# Reading a nanobody interface, mutant by mutant

The target is penicillin-binding protein-related factor A (recombinase).

Target sequence: MANNIGKKFENNWKASMPNDIFYYRLKDQAQSFGGASKLRFSLKNPCDCFLFKSPTLFALELKSVGTSSISFERTKEEKGVIHFHQIEGLRNFSRYKNIIAGFVLNFRHSDGTENCYFIHINDFDTMINSLDKKSFNEKDLSKYNQL

Starting nanobody, numbered sequentially along the chain: EVQLVESGGGLVQAGGSLRLFCAASGFTFSSSTMAWLRQAPGKRREWVADINSRGRTNYADSVKDRFTISRDNAKNTVSLQMNSLKPEDTAIYFCARALFGPGYTTPYTDAFFLYWGQGTQVTVSS

Predicted structure:
Amino acid sequence: MANNIGKKFENNWKASMPNDIFYYRLKDQAQSFGGASKLRFSLKNPCDCFLFKSPTLFALELKSVGTSSISFERTKEEKGVIHFHQIEGLRNFSRYKNIIAGFVLNFRHSDGTENCYFIHINDFDTMINSLDKKSFNEKDLSKYNQL
Amino acid sequence: EVQLVESGGGLVQAGGSLRLFCAASGFTFSSSTMAWLRQAPGKRREWVADINSRGRTNYADSVKDRFTISRDNAKNTVSLQMNSLKPEDTAIYFCARALFGPGYTTPYTDAFFLYWGQGTQVTVSS
Repeated sequence: MANNIGKKFENNWKASMPNDIFYYRLKDQAQSFGGASKLRFSLKNPCDCFLFKSPTLFALELKSVGTSSISFERTKEEKGVIHFHQIEGLRNFSRYKNIIAGFVLNFRHSDGTENCYFIHINDFDTMINSLDKKSFNEKDLSKYNQL
Repeated sequence: EVQLVESGGGLVQAGGSLRLFCAASGFTFSSSTMAWLRQAPGKRREWVADINSRGRTNYADSVKDRFTISRDNAKNTVSLQMNSLKPEDTAIYFCARALFGPGYTTPYTDAFFLYWGQGTQVTVSS
């Protein structure tokens, strides 16, 4: 049961949804190792889940961390917890009327407490453009929706 | 079945105060974000304030420092204390359960709110 903590957060997130809200978890793509590297395609999901409440589709990326900060990629050449393709995917969703795209960010603390935040992708872009660093913490998130 | 029932509306003179109440049932209130919205005659509904499960509050600029949202998890109620009322506060006030509150730069939409009450009328005379 590797990554038990990450699965616990996603399960709790799903369970918190009212029964009359459509919820769809996009399946993680298992990497196929057939020995041929040319057959490896990046079938990256555009987000972790969809929620639908007529007329609105929510496109959500979920992250749960035990650290005090979350790293992010400004370009595809960088390394971070939040990947550039995830940011770009949410931006693309946000272009459409009635789609709300963003991150659900859970910070687990050593005392067993947790703070969870939602940040719309446009607010995320505003936040990271104001930062000189490659990560953000809960102080950076302090004016956004804590769940 | 989810129910949200507002009360405490009425007629008040400008500069006066009112306190609104919302009784909630049919969902896990203590883990929910709750909000107040309002709709003035001929206008679109606007977000007024929200409060998360831990008591963190946010307010629209038009009501900041005059209105106070609070919750009582033991009684499954959310309240809105409205002070220094102005004629432009005249509206039907709705209690709502939110999926999320509006973002800092994200335009308000009704889509953030899952369930709505019937509303209570607040009228502020000049």

All structures and binding effects here are computed predictions that experiments would have to confirm.

## Contacts from CDR3 and CDR2

Q: In the binder's CDR3 loop, A111 rests against target T56. What does A111M do?

A: It is predicted to be harmful, and the starting design is kept. The mutant has no reliable modelled pose, so it is only a guess that methionine is too long for this spot.

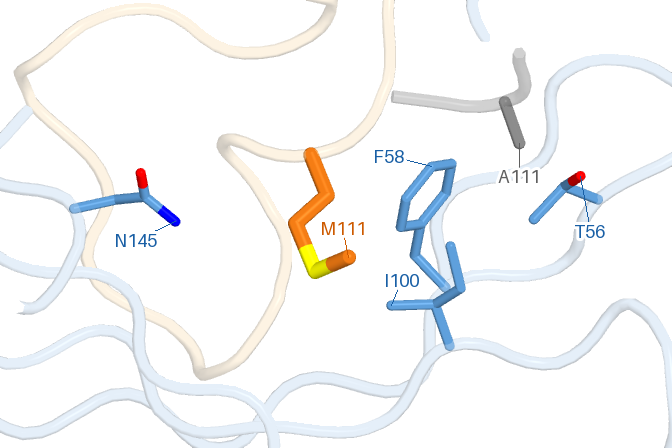
A111M laid onto the earlier pose, with the old side chain gray, the new one orange, and target T56, F58, I100 and N145 blue. Throughout, dashed lines are the polar contacts of just the one model drawn; the description keeps to bonds found in a majority of the models.

Q: Binder L99 lies against the ring of F58, on a target strand. How does L99H fare?

A: The predicted effect is strongly negative. No trustworthy pose emerges, but polar histidine is plausibly a poor substitute for leucine on a hydrophobic surface.

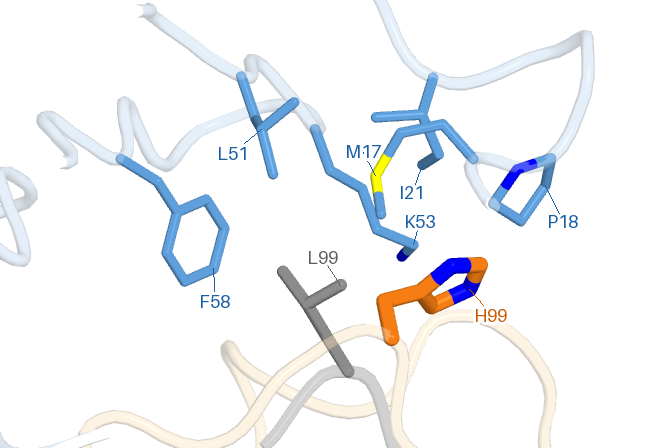
L99H laid onto the earlier pose, near target M17, L51 and F58.

Q: Binder Y115 touches target D20 and hydrogen-bonds to it. What happens with Y115L?

A: This mutation is predicted to be harmful. Its contacts are uncertain, although leucine lacks both the hydroxyl and the broad ring of tyrosine, and either could matter.

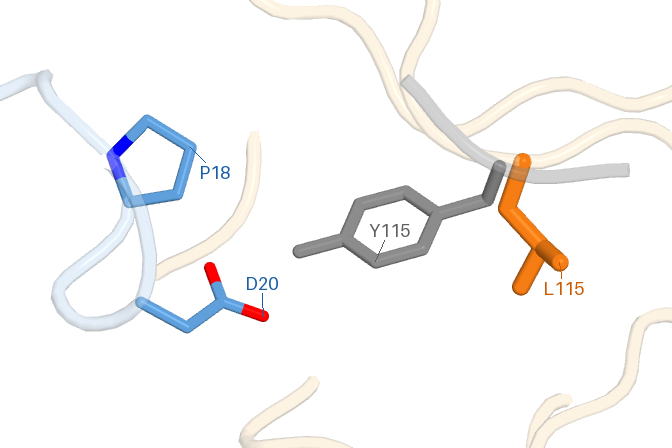
Y115L beside target P18 and D20.

Q: In CDR2, binder R54 hydrogen-bonds to target N115 and the backbone of E114. What if R54G is paired with Y115R, at the position facing target D20?

A: The pair has a negative predicted effect and cannot be placed with confidence. Arginine might seem a natural partner for aspartate, while glycine removes a side chain altogether, but their separate effects are unknown.

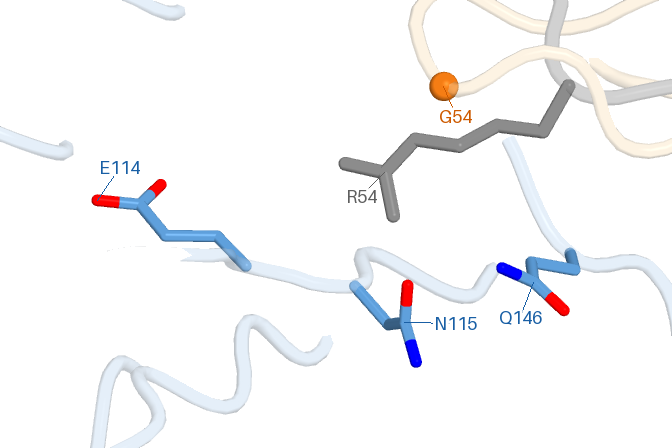
R54G with target E114, N115 and Q146.

Q: L99Y puts an aromatic ring where the binder's leucine meets target F58. What is the result?

A: Tyrosine is predicted to be harmful. With no dependable pose to inspect, one can only suggest that the site suits a branched aliphatic chain better than a large ring with a polar tip.

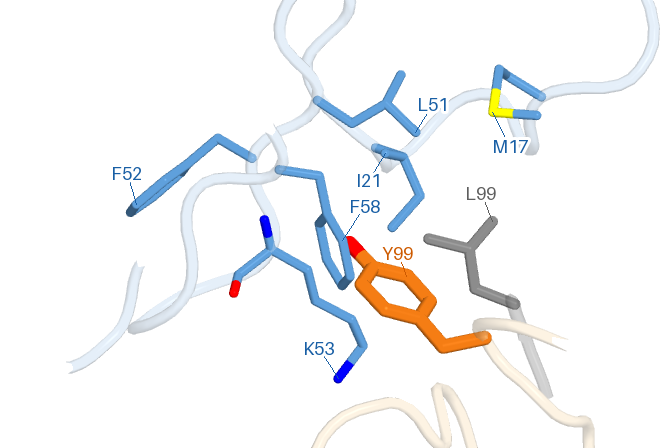
L99Y laid onto the earlier pose, among target M17, I21, L51 and F58.

Q: Binder L114 sits against target P18, I21 and K53, and its backbone hydrogen-bonds to K53. How does L114Q fare together with L99M, next to target F58?

A: The predicted effect is strongly negative, leaving the start as the best design so far. The mutant's placement is unresolved. Polar glutamine may suit the proline and isoleucine patch poorly, but the methionine could also be responsible.

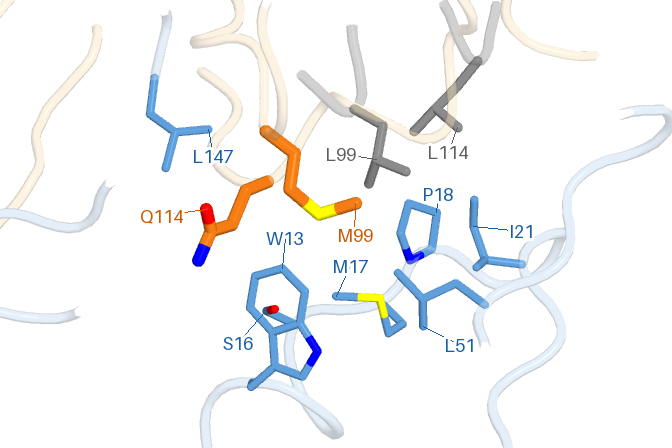
L99M and L114Q with target W13, M17, P18, I21 and L51.

## The middle of CDR3 and its flanks

Q: Binder Y104 leans on target K143 and Y144, and its backbone hydrogen-bonds to D123. What does Y104P do?

A: It is predicted to be helpful, and this mutant becomes the best design so far. P104 keeps only the contact with target Y144, while binder A111 gains one with target F58. Proline restricts the backbone, so it may hold the loop in a shape that fits.

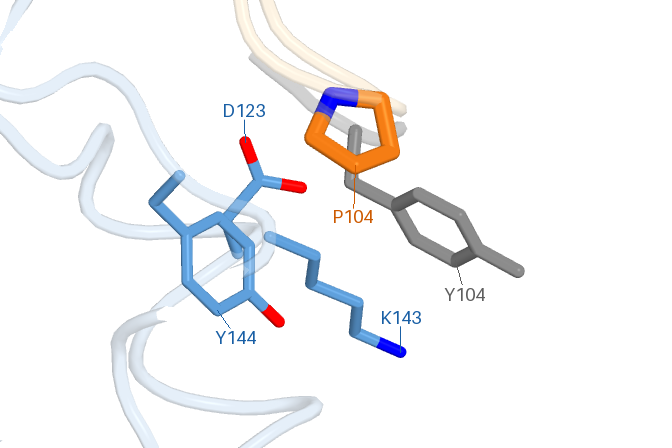
Y104P with target D123, K143 and Y144.

Q: With P104 in place, binder P102 only grazes target N145. What follows from P102N?

A: The mutation is predicted to be very harmful, and no convincing pose is found. So slight a contact cannot explain this; the proline may instead help shape the loop.

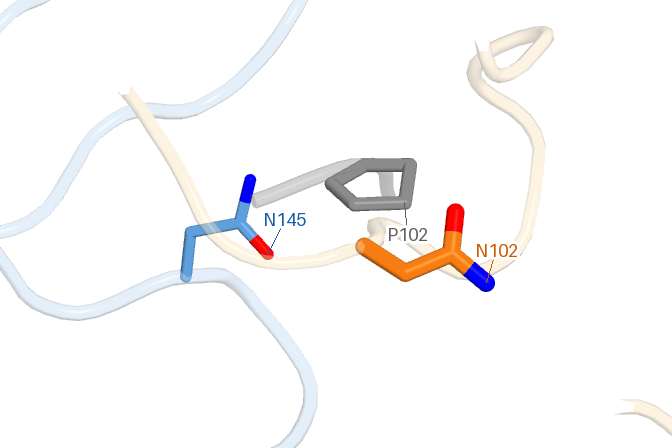
P102N next to target N145.

Q: Binder L99 now nestles among target M17, L51 and F58. How does L99R compare?

A: Its predicted effect is negative. Arginine instead touches target W13 and hydrogen-bonds to S16. Binder A111 loses target T56, and binder Y115 loses its hydrogen bond to target D20. The new contacts apparently do not repay the loss of leucine's hydrophobic fit.

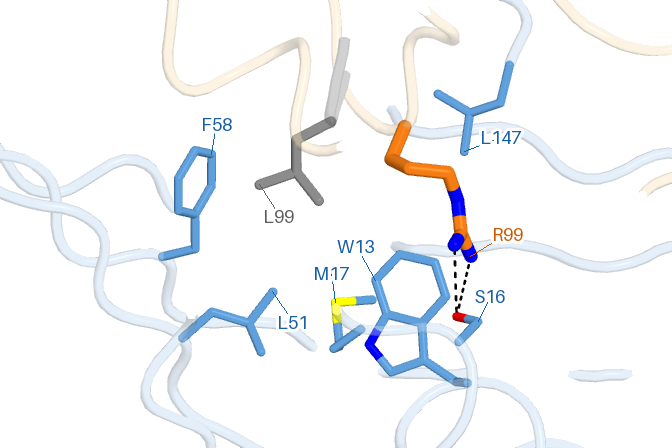
L99R with target W13, S16, M17, L51 and F58.

Q: Binder P104 rests on target Y144. What happens with P104Q?

A: Glutamine is predicted to be harmful. It merely brushes target D123, and the backbone of binder T105 loses its hydrogen bond to that residue. This fits the idea that proline steadies the neighbouring backbone.

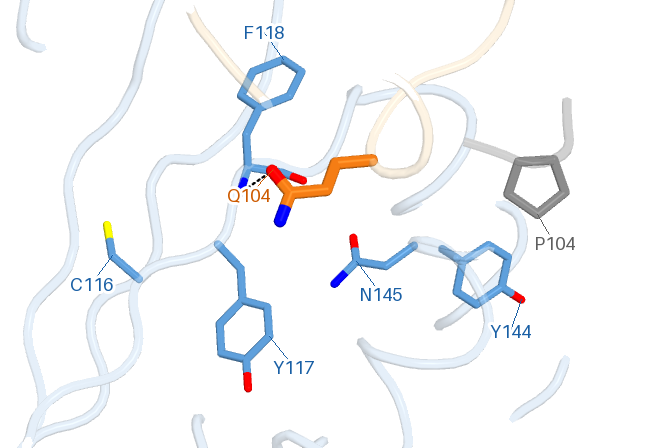
P104Q, with the old binder laid onto the new pose, near target F118, Y144 and N145.

Q: The backbone of binder G101 hydrogen-bonds to target N145, while binder P107 has no consistent target contact. What do G101T and P107L do together?

A: They are predicted to be harmless, with no clear gain, and are not kept. T101 retains the backbone bond and adds a side-chain bond to N145, and L107 finds no steady partner. That addition may be offset elsewhere: binder T105 loses its backbone bond to target D123, and binder T106 its contact with target H120.

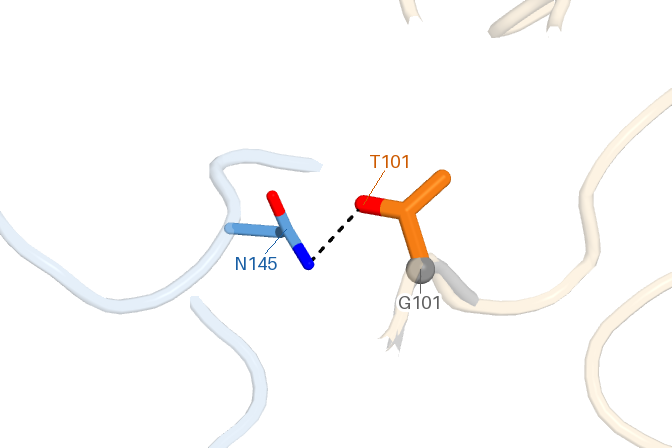
G101T beside target N145.

Q: Binder F113 hydrogen-bonds through its backbone to target K53. What is the effect of F113Y?

A: The predicted effect is about neutral, and phenylalanine stays. Y113 only skims K53, and binder Y115 loses its hydrogen bond to target D20. Neither bond seems essential in this design.

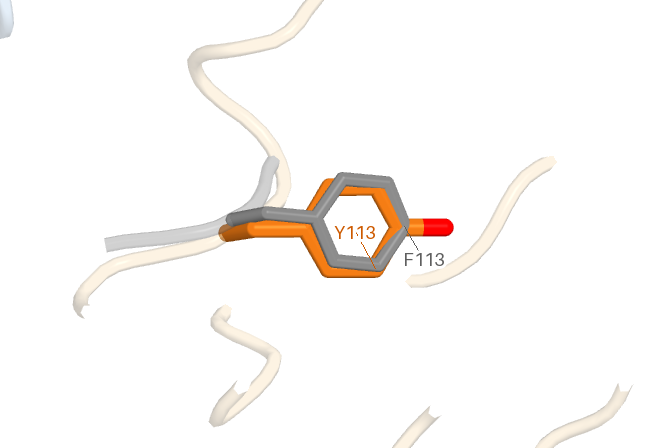
F113Y, with no target residue close enough to be drawn.

## Around the target helix at D123

Q: Binder T106 touches target H120 and hydrogen-bonds to D123, while binder P102 lightly meets target N145. How do P102L and T106D fare together?

A: The combination is predicted to be harmful. L102 makes a backbone hydrogen bond to N145, but D106 has no lasting contact. Binder Y115 gains packing against target D20, and binder A111 loses target F58. Repulsion between the new aspartate and target D123 is a plausible cause, though removing the proline may also count.

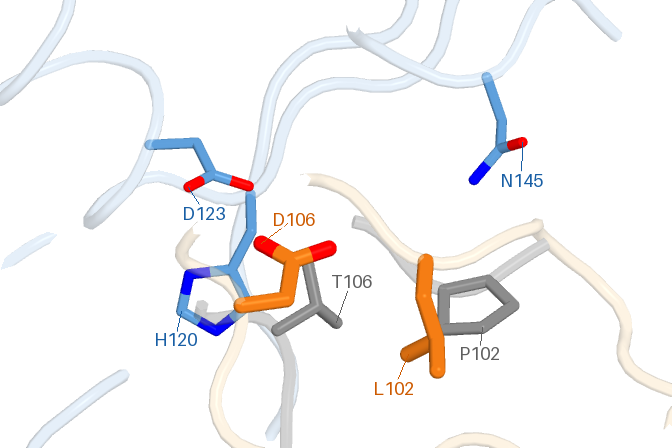
T106D and P102L with target H120, D123 and N145.

Q: Binder T105 hydrogen-bonds to target D123 through both backbone and side chain. What does T105N do?

A: The predicted effect is positive, so N105 joins P104 in the best design so far. Asparagine lies against target N122 and D123, bonds to both through its backbone, and bonds to D123 and T126 through its side chain. Binder P104 also gains contact with D123. The amide, which both donates and accepts hydrogen bonds, probably reaches farther along this polar helix than threonine can.

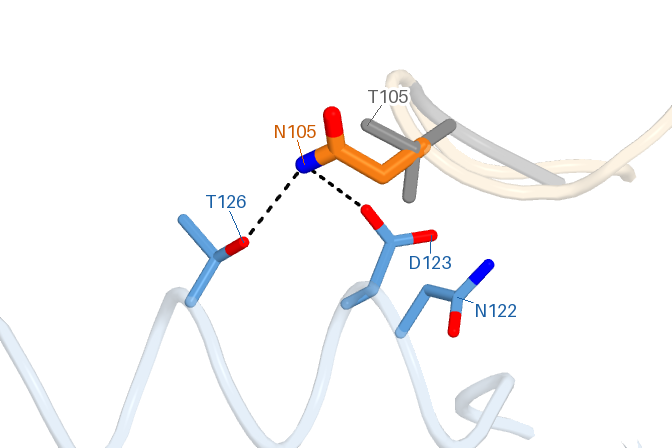
T105N with target N122, D123 and T126.

Q: Binder P104 now contacts target D123 and Y144. What happens when P104Y restores the starting residue alongside N105?

A: The change is predicted to be very harmful. Tyrosine makes only glancing contact with target S142 through N145. Binder R56 loses a hydrogen bond to target Q146, and binder F100 loses target L51 and L60. These distant losses suggest that proline helps seat the wider interface.

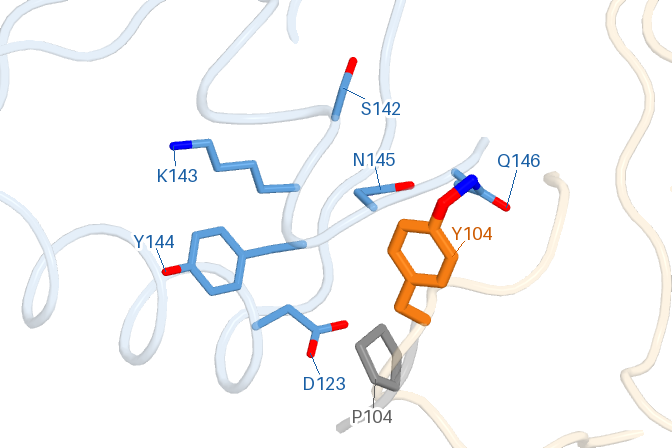
P104Y with target D123 and S142 through Q146.

## The hydrophobic strand surface around F58

Q: Binder F112 presses against target F58, I100 and F118, whereas binder A98 has no stable target contact. What comes of A98V with F112L?

A: The predicted effect is strongly positive, and both mutations enter the best design so far. V98 still has no steady partner, and L112 touches only F58. Binder T109 gains contact with target T56, while binder L99 loses target M17 and L51, and binder F100 loses target V104. These contacts do not explain the gain. The loop may settle more comfortably, but neither mutation can be credited alone.

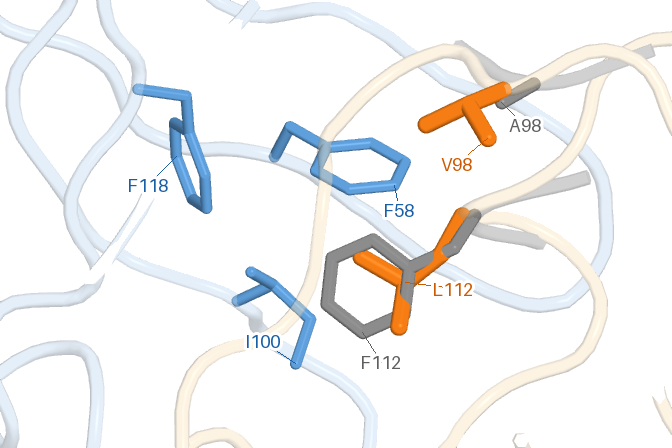
F112L and A98V with target F58, I100 and F118.

Q: Binder F100 sits among target W13, L51, F58, L60 and F118. What does F100A do?

A: It is predicted to be very harmful, and F100 stays. Alanine reaches only F118, the pose shifts, and binder T109 no longer rests on target T56. A methyl group probably cannot fill the hydrophobic space that the ring occupies.

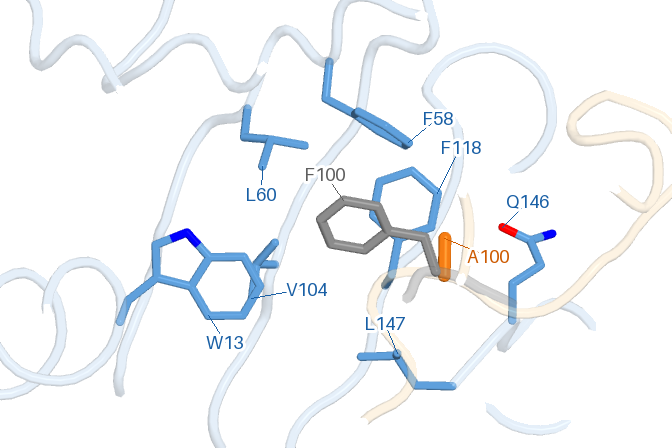
F100A with target W13, F58, L60 and F118.

## What this target wants from a binder

The best design overall carries A98V, Y104P, T105N and F112L, and is predicted to be far better than the start.

Final sequence: EVQLVESGGGLVQAGGSLRLFCAASGFTFSSSTMAWLRQAPGKRREWVADINSRGRTNYADSVKDRFTISRDNAKNTVSLQMNSLKPEDTAIYFCARVLFGPGPNTPYTDALFLYWGQGTQVTVSS

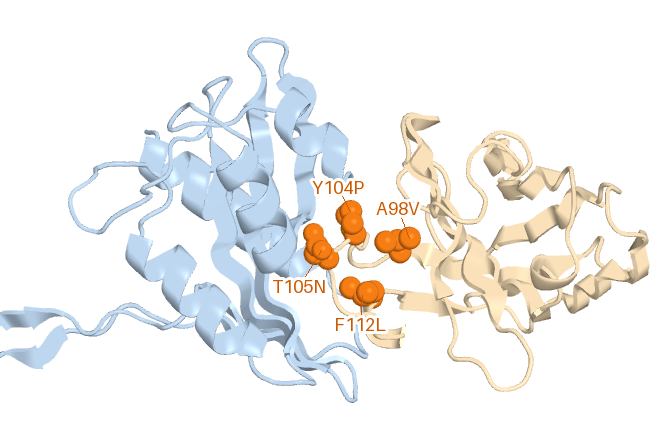
The whole final complex, with the target pale blue, the binder pale orange and side chains that differ from the start as orange spheres.

The predictions favor a hydrophobic centre in CDR3. Binder F100 supplies a large ring to the patch around target W13, F58 and F118, while leucines at binder 99 and 112 meet F58. The evidence for L112 comes only in company with V98. Nearby, a small binder A111 fits against target K53, T56 and F58, and binder L114 covers target P18 and I21.

Along the target helix at D123, the predictions favor uncharged hydrogen-bonding side chains: asparagine at binder 105 and threonine at 106. In the final model, binder T109 also bonds to target T56, and the CDR2 arginines, R54 and R56, bond to target N115, S142 and Q146. Prolines at binder 102 and 104 are favored although neither is a main contact there, probably because they shape the loop.

The predictions argue against shrinking binder F100 to alanine, placing histidine, tyrosine or arginine at 99, lengthening 111 to methionine, or trading Y115 for leucine. More tentatively, since each was tested only in a pair, they also discourage a negative charge at 106 and a polar residue at 114.